Biochemist: The target is a bacterial DUF6398 domain-containing protein: MAKPADEKVPQQMQAKFEKITKLTDAFCSQYLNAEYAQMSRQLAAALCRKRPSPLVSGQAKSWACGIVHALGMVNKFRVR

The starting binder is a nanobody: EVQLVESGGGLVQAGGSLRLSCVASGITISDHYLAWYRQPPGNERDWVATITDYRTTYADSVKGRFTVSRDNAKNTLYLQMNSLEPEDTATYYCWDIDDGIWGQGTLVTVSS

Computed backbone of the complex, before any changes:
Amino acid sequence: MAKPADEKVPQQMQAKFEKITKLTDAFCSQYLNAEYAQMSRQLAAALCRKRPSPLVSGQAKSWACGIVHALGMVNKFRVR
Amino acid sequence: EVQLVESGGGLVQAGGSLRLSCVASGITISDHYLAWYRQPPGNERDWVATITDYRTTYADSVKGRFTVSRDNAKNTLYLQMNSLEPEDTATYYCWDIDDGIWGQGTLVTVSS
């Protein structure tokens, strides 16, 4: 099956999406949970779908950190 | 510091071929995902091709005519452009996907 529709990205952004989500998946697996991993992928995909996408600039690791941080602020990190 | 320098642009007749180079410094290109984009005169930047460690992908408008490759020993990304058309006229940029860094561009003009 293809990935869920809310995690689909334009072809030109697929590689950047992969670099970011490898980092957020790894971080969420180690320090958070699968729900945060999924939310991180959804947010990264939404950013990829913007026209123009802000993800064309800036490091993949900086974006990964920013995405997880933004989700933590909204959800008031309850892990640990 | 990461730096990408494109070269190889110029004037070429329709039907001709041209190879663009993007020389990287400050990174090892085999560790990064890379792409080519182009900006036609008066238009926005359009995606051309992407290379990762396990696949290459191309925009429909260039598929079959353009080939992306790299030479890790020279830390250089290439774009081989065949069967050029006037619509391929643009400034061509390489993009370091991992760092979000762009080169300065090289101009390709395809005359009819």

How does it sit?

Structural biologist: Every structure and outcome here is computed rather than measured. Numbering runs sequentially along each chain. The nanobody lies against a mostly helical surface. In CDR1, Tyr33 rests on the target's Ala15 and Lys19, while in CDR2, Tyr54 hydrogen-bonds to target Glu18 and Arg55 forms a salt bridge with it. CDR3 residues Trp95, Ile97 and Asp98 span the target's Ala15, Lys16, Lys19, Val56 and Ala60. From the framework, Trp47 covers target Gln11 and Gln12, and Trp102 hydrogen-bonds to the backbone of target Val56.

Biochemist: What happens with glutamate in place of Tyr33, valine in place of Trp95 and glutamine in place of Asp99?

Structural biologist: That design is predicted to bind far worse, with no reliable pose. It removes the rings lying on target Ala15, Lys19, Lys16 and Val56, including the tryptophan that hydrogen-bonds to the Val56 backbone. No single mutation can be blamed.

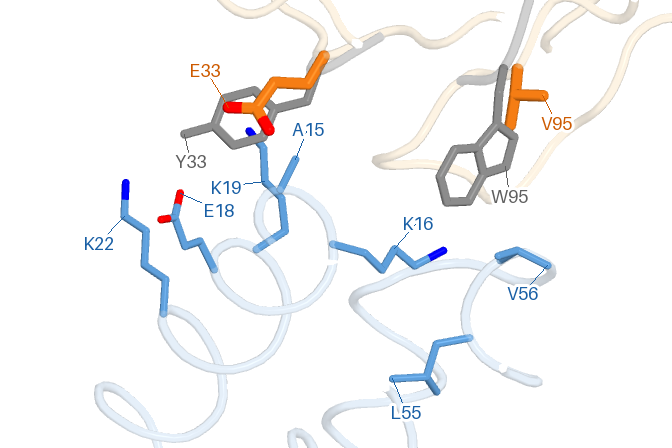
Glutamate in place of Tyr33 and valine in place of Trp95, old side chains gray and new ones orange, with target residues including Ala15, Lys19 and Val56 in blue. The close-ups each come from a single predicted structure, whose polar contacts are dashed; some don't hold up in repeat predictions, and the text doesn't count them.

Biochemist: And just valine in place of Tyr33?

Structural biologist: It is expected to hurt badly. Tyrosine's packing on target Ala15 and Lys19 goes, and the complex becomes too uncertain to show whether the lost ring or valine's own shape is responsible.

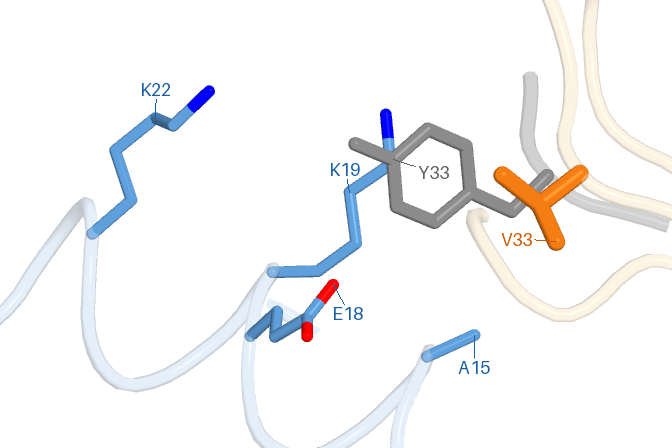
Valine in place of Tyr33, beside target Ala15 and Lys19.

Biochemist: What about lysine in place of Tyr33?

Structural biologist: This too is predicted to impair binding severely, leaving no dependable placement. A positive charge where the ring meets target Lys19 might be repelled.

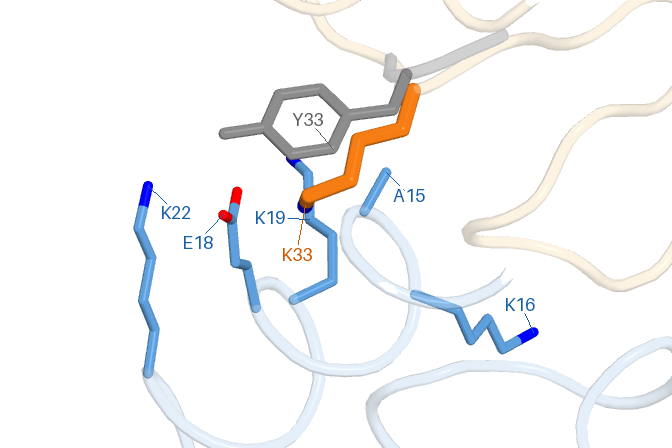
Lysine in place of Tyr33, laid onto the earlier pose near target Ala15, Lys19 and Lys22.

Biochemist: And histidine in place of Tyr33?

Structural biologist: It is predicted to bind worse. Histidine keeps the packing on target Ala15 and Lys19 and adds a hydrogen bond to the Ala15 backbone. However, the binder's Trp95 comes off target Lys16, which may outweigh that gain.

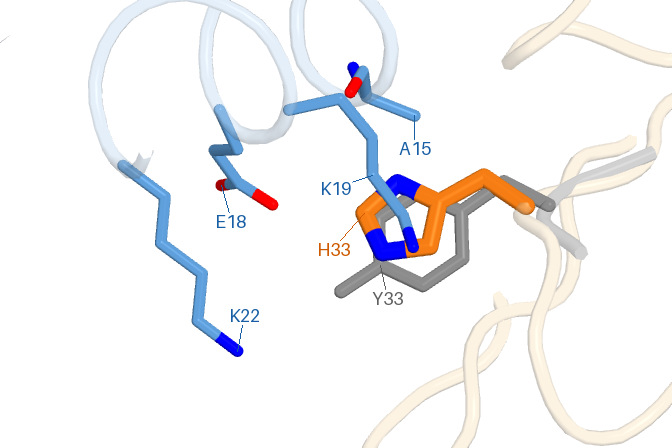
Histidine in place of Tyr33, with target Ala15 and Lys19.

Biochemist: Suppose we put asparagine in place of each of His32, Asp99 and Gly100?

Structural biologist: Together they are expected to hurt greatly, and no convincing complex emerges. Beforehand, His32 has no steady target contact and the other two only graze the region around target Gly58, so the contacts don't explain the loss.

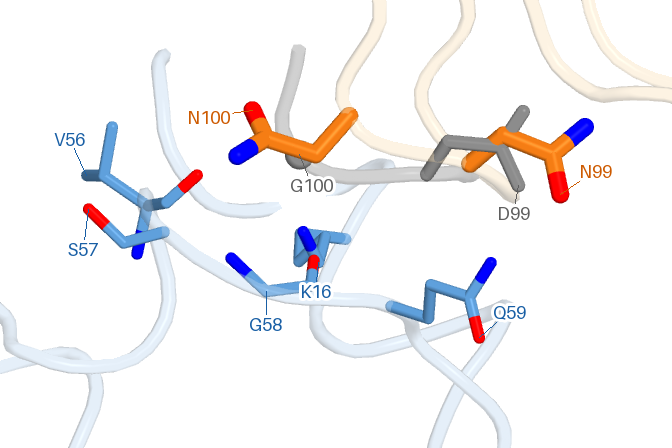
Asparagine in place of Gly100 and Asp99, near target Val56, Gly58 and Gln59.

Biochemist: How about asparagine in place of Asp53, glycine in place of Tyr58 and valine in place of Ile97?

Structural biologist: This design is predicted to bind better and replaces the start as the running best, carrying all three forward. Valine, one carbon smaller, keeps isoleucine's packing on target Ala15 and Lys16 and its backbone hydrogen bond to Lys16. In CDR2, position 53 still makes no steady contact, position 58 still skims target Gln11, and Tyr54 loses its bond to target Glu18. Nothing there accounts for the gain.

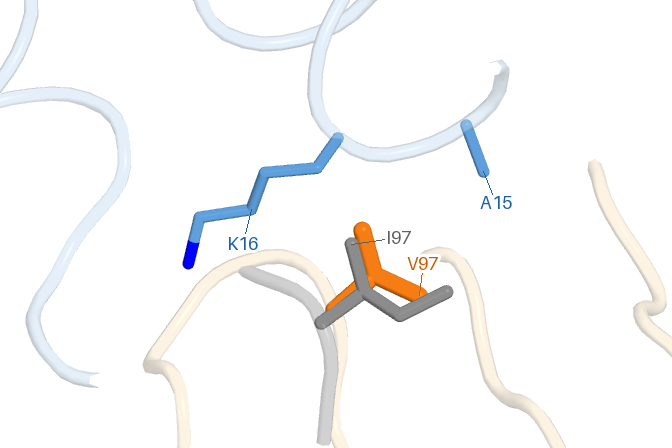
Valine in place of Ile97, with target Ala15 and Lys16.

Biochemist: From there, what about arginine in place of Tyr33, tryptophan in place of Thr50 and glutamate in place of Asp98?

Structural biologist: They are predicted to impair binding sharply, and the pose is unresolved. In the running best, Tyr33 also hydrogen-bonds to target Lys22, Thr50 in CDR2 brushes target Ala15, and Asp98 forms a salt bridge with target Lys19. Longer or bulkier replacements could disturb any of these.

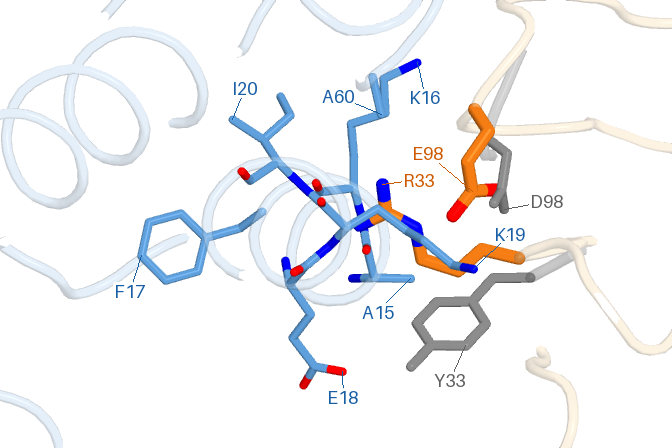
Arginine in place of Tyr33 and glutamate in place of Asp98, laid onto the earlier pose near target Ala15, Lys19 and Ala60.

Biochemist: What does threonine in place of Val97 do?

Structural biologist: It is expected to hurt a great deal, although the packing on target Ala15 and Lys16 and the backbone hydrogen bond persist. Threonine has nearly valine's shape, so the likely cost is burying a hydroxyl where a methyl group sat.

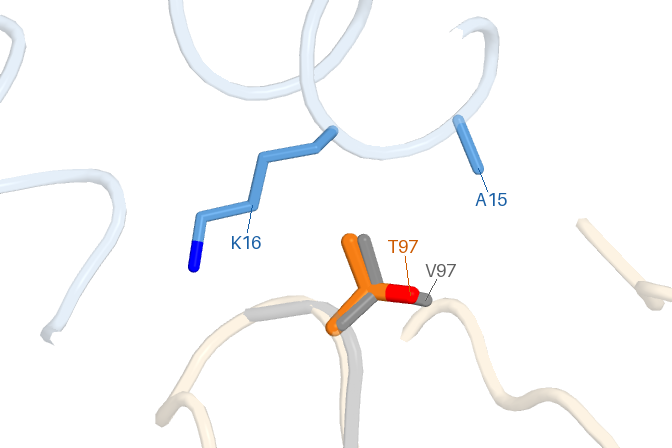
Threonine in place of Val97, beside target Ala15 and Lys16.

Biochemist: And tyrosine back in place of the binder's Gly58?

Structural biologist: Predicted binding is about the same, so glycine stays. Either residue only skims target Gln11, which suggests that the earlier gain comes from the binder's Asn53, Val97 or both.

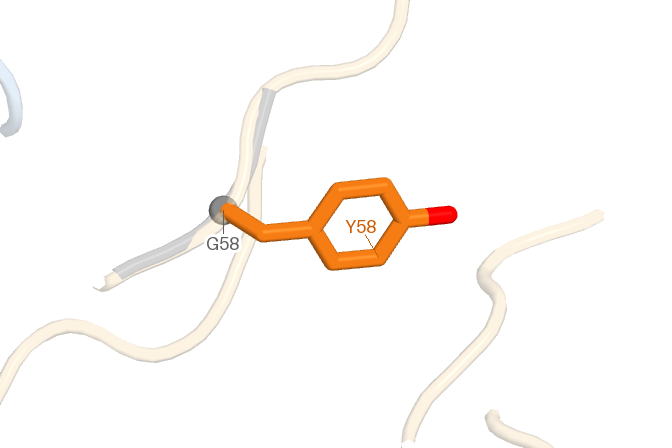
Tyrosine in place of the binder's Gly58, with no target residue close enough to draw.

Biochemist: What of histidine in place of Tyr33, tyrosine in place of Thr57 and asparagine in place of Asp98?

Structural biologist: The design is predicted to bind much worse and has no trustworthy pose. Thr57, in CDR2, hardly reaches target Gln11, but the other mutations alter two partners of target Lys19 and remove the charge that pairs with it. Their shares can't be separated here.

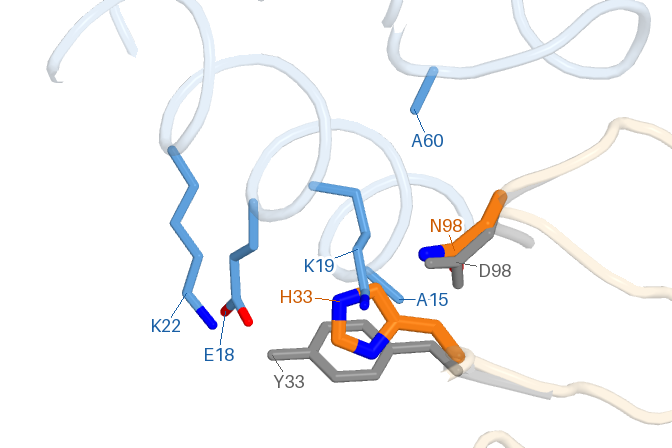
Histidine in place of Tyr33 and asparagine in place of Asp98, overlaid on the earlier pose near target Ala15, Lys19 and Ala60.

Biochemist: How does glutamine in place of Val97 fare?

Structural biologist: It is predicted to impair binding heavily, leaving the placement uncertain. A longer, polar side chain probably suits the patch at target Ala15 and Lys16 poorly compared with valine's compact hydrocarbon.

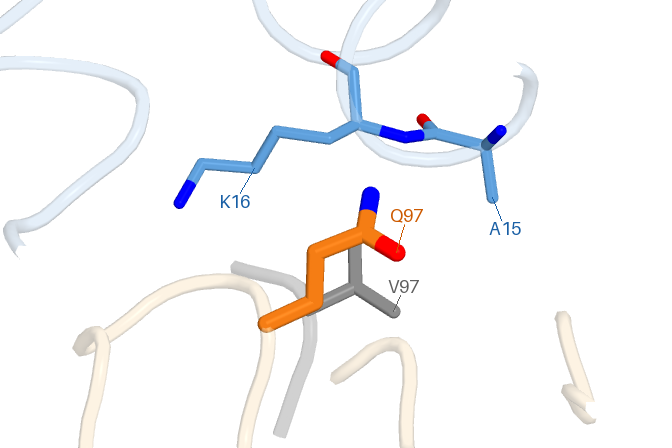
Glutamine in place of Val97, near target Ala15 and Lys16.

Biochemist: And asparagine in place of Asp98 on its own?

Structural biologist: That alone is expected to hurt severely. Aspartate lies against target Lys19, pairs with its charge and shares a backbone hydrogen bond with target Ala60. Asparagine is similar in size but neutral, and gives no credible pose, which points to the salt bridge as important.

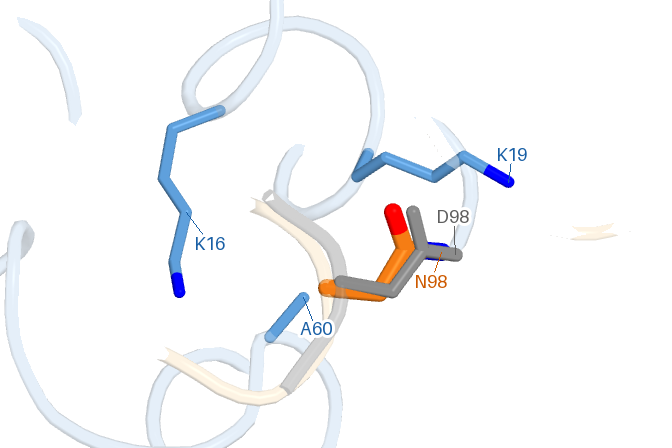
Asparagine in place of Asp98, laid onto the earlier pose beside target Lys16, Lys19 and Ala60.

Biochemist: What about leucine in place of Asp31, serine in place of Val97 and tryptophan in place of Asp99?

Structural biologist: That combination is predicted to bind far worse, without a clear arrangement on the target. In the running best, Asp31 in CDR1 makes a backbone hydrogen bond to target Lys19, and Asp99 grazes target Lys16, Gly58 and Gln59. Serine may weaken the nonpolar packing valine provides, but either other mutation could contribute.

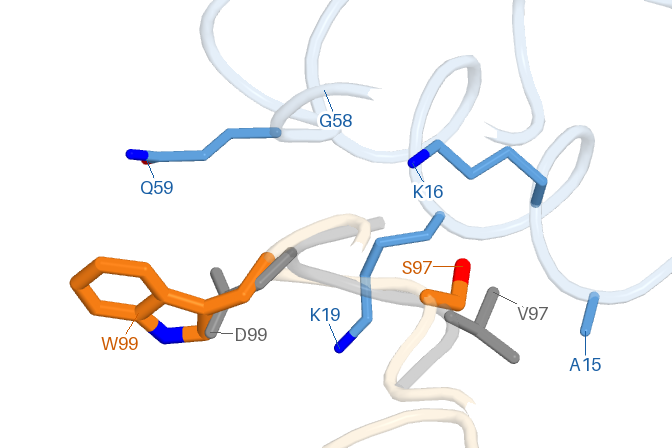
Serine in place of Val97 and tryptophan in place of Asp99, near target Ala15, Lys16 and Gln59.

Biochemist: And alanine in place of Tyr33?

Structural biologist: It is predicted to improve binding, and joins the running best. Alanine only brushes target Ala15 and Lys19, giving up tyrosine's packing and its hydrogen bond to target Lys22, so the contacts don't explain the gain. Perhaps a methyl group fits without the branching, charge or polarity of the other replacements, though several of those are judged in the starting design.

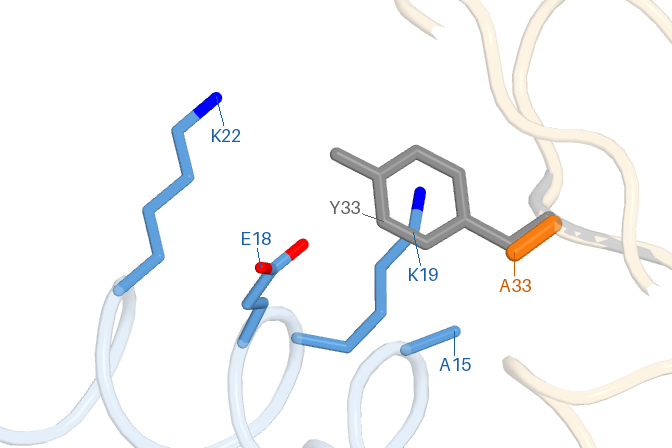
Alanine in place of Tyr33, with target Ala15, Lys19 and Lys22.

Biochemist: What happens with arginine in place of Gly100?

Structural biologist: It is expected to hurt greatly, and no reliable complex remains. This CDR3 glycine sits lightly against target Lys16 and the stretch from Val56 to Gly58. Arginine may lack room there, and would bring a positive charge near the lysine.

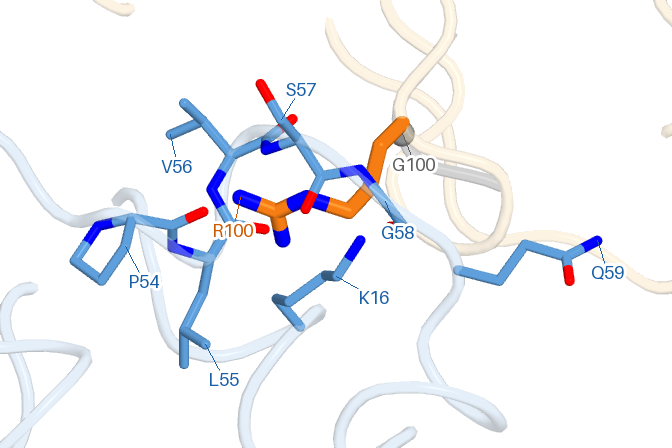
Arginine in place of Gly100, overlaid on the earlier pose near target Lys16, Val56, Ser57 and Gly58.

Biochemist: How about tyrosine in place of Trp95?

Structural biologist: This mutation is expected to help, and is carried forward. Tyrosine keeps the packing on target Val56 and the hydrogen bond to its backbone, but no longer leans on target Lys16. The binder's Trp102 now rests on Val56 too, while its Asp99 loses a hydrogen bond to target Gln59. The smaller ring may let both aromatics settle around that valine.

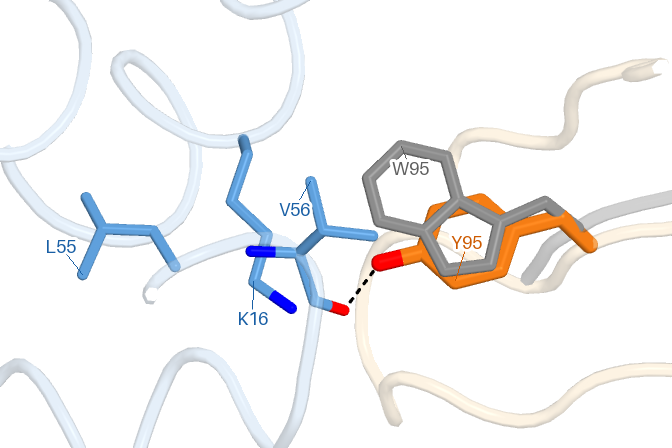
Tyrosine in place of Trp95, beside target Lys16, Leu55 and Val56.

Biochemist: And tyrosine in place of the binder's Gly58, tryptophan in place of Tyr95 and asparagine in place of Asp99?

Structural biologist: The design is predicted to bind much worse. Tyr58 skims target Gln11, Trp95 holds target Val56, and Asn99 gains a hydrogen bond to target Gln59, but the binder's Trp102 loses its packing on Val56. That fits the idea about ring size, although no mutation is isolated.

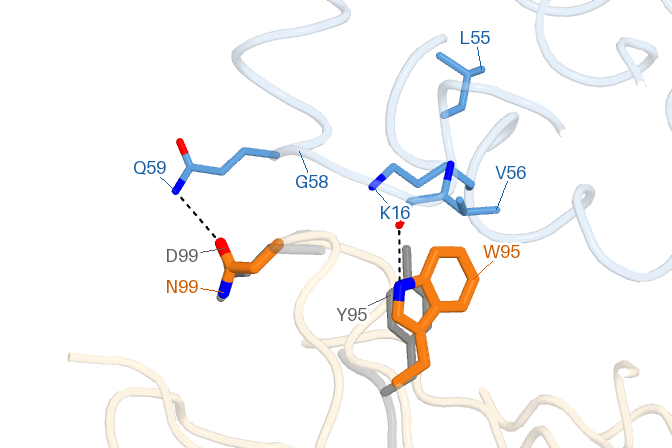
Tryptophan in place of Tyr95 and asparagine in place of Asp99, near target Val56 and Gln59.

Biochemist: Which design comes out best overall?

Structural biologist: The one carrying Ala33, Asn53, Gly58, Tyr95 and Val97, which has a confidently modelled interface and is predicted to bind far better than the start: EVQLVESGGGLVQAGGSLRLSCVASGITISDHALAWYRQPPGNERDWVATITNYRTTGADSVKGRFTVSRDNAKNTLYLQMNSLEPEDTATYYCYDVDDGIWGQGTLVTVSS

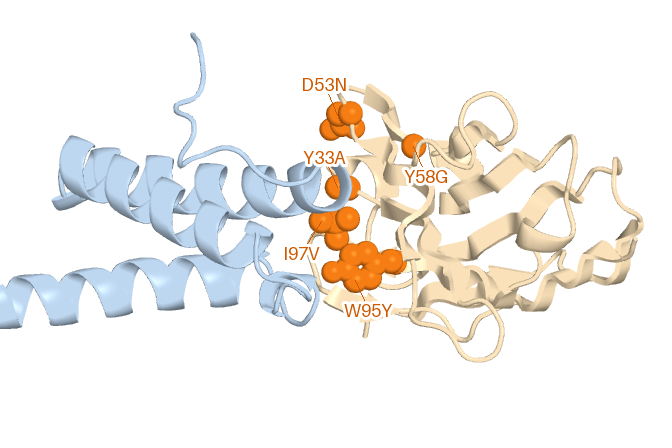
The whole final complex, target pale blue and binder pale orange, with side chains that differ from the start as orange spheres.

Biochemist: So what does this target want from a binder?

Structural biologist: The predictions favor an interface centered on CDR3: aspartate at 98 to pair with target Lys19, a compact nonpolar residue at 97 against target Ala15 and Lys16, and tyrosine at 95 joining Trp102 on target Val56. Around these, the binder's Trp47 covers target Gln11 and Gln12, its Arg55 pairs with target Glu18, and its Asp31 backbone bonds to target Lys19. They also favor alanine at binder position 33 and glycine at 100, while 58 accepts glycine or tyrosine. They disfavor polar side chains at 97, losing the charge at 98, arginine at 100 and, at least in the starting design, valine, lysine or histidine at 33.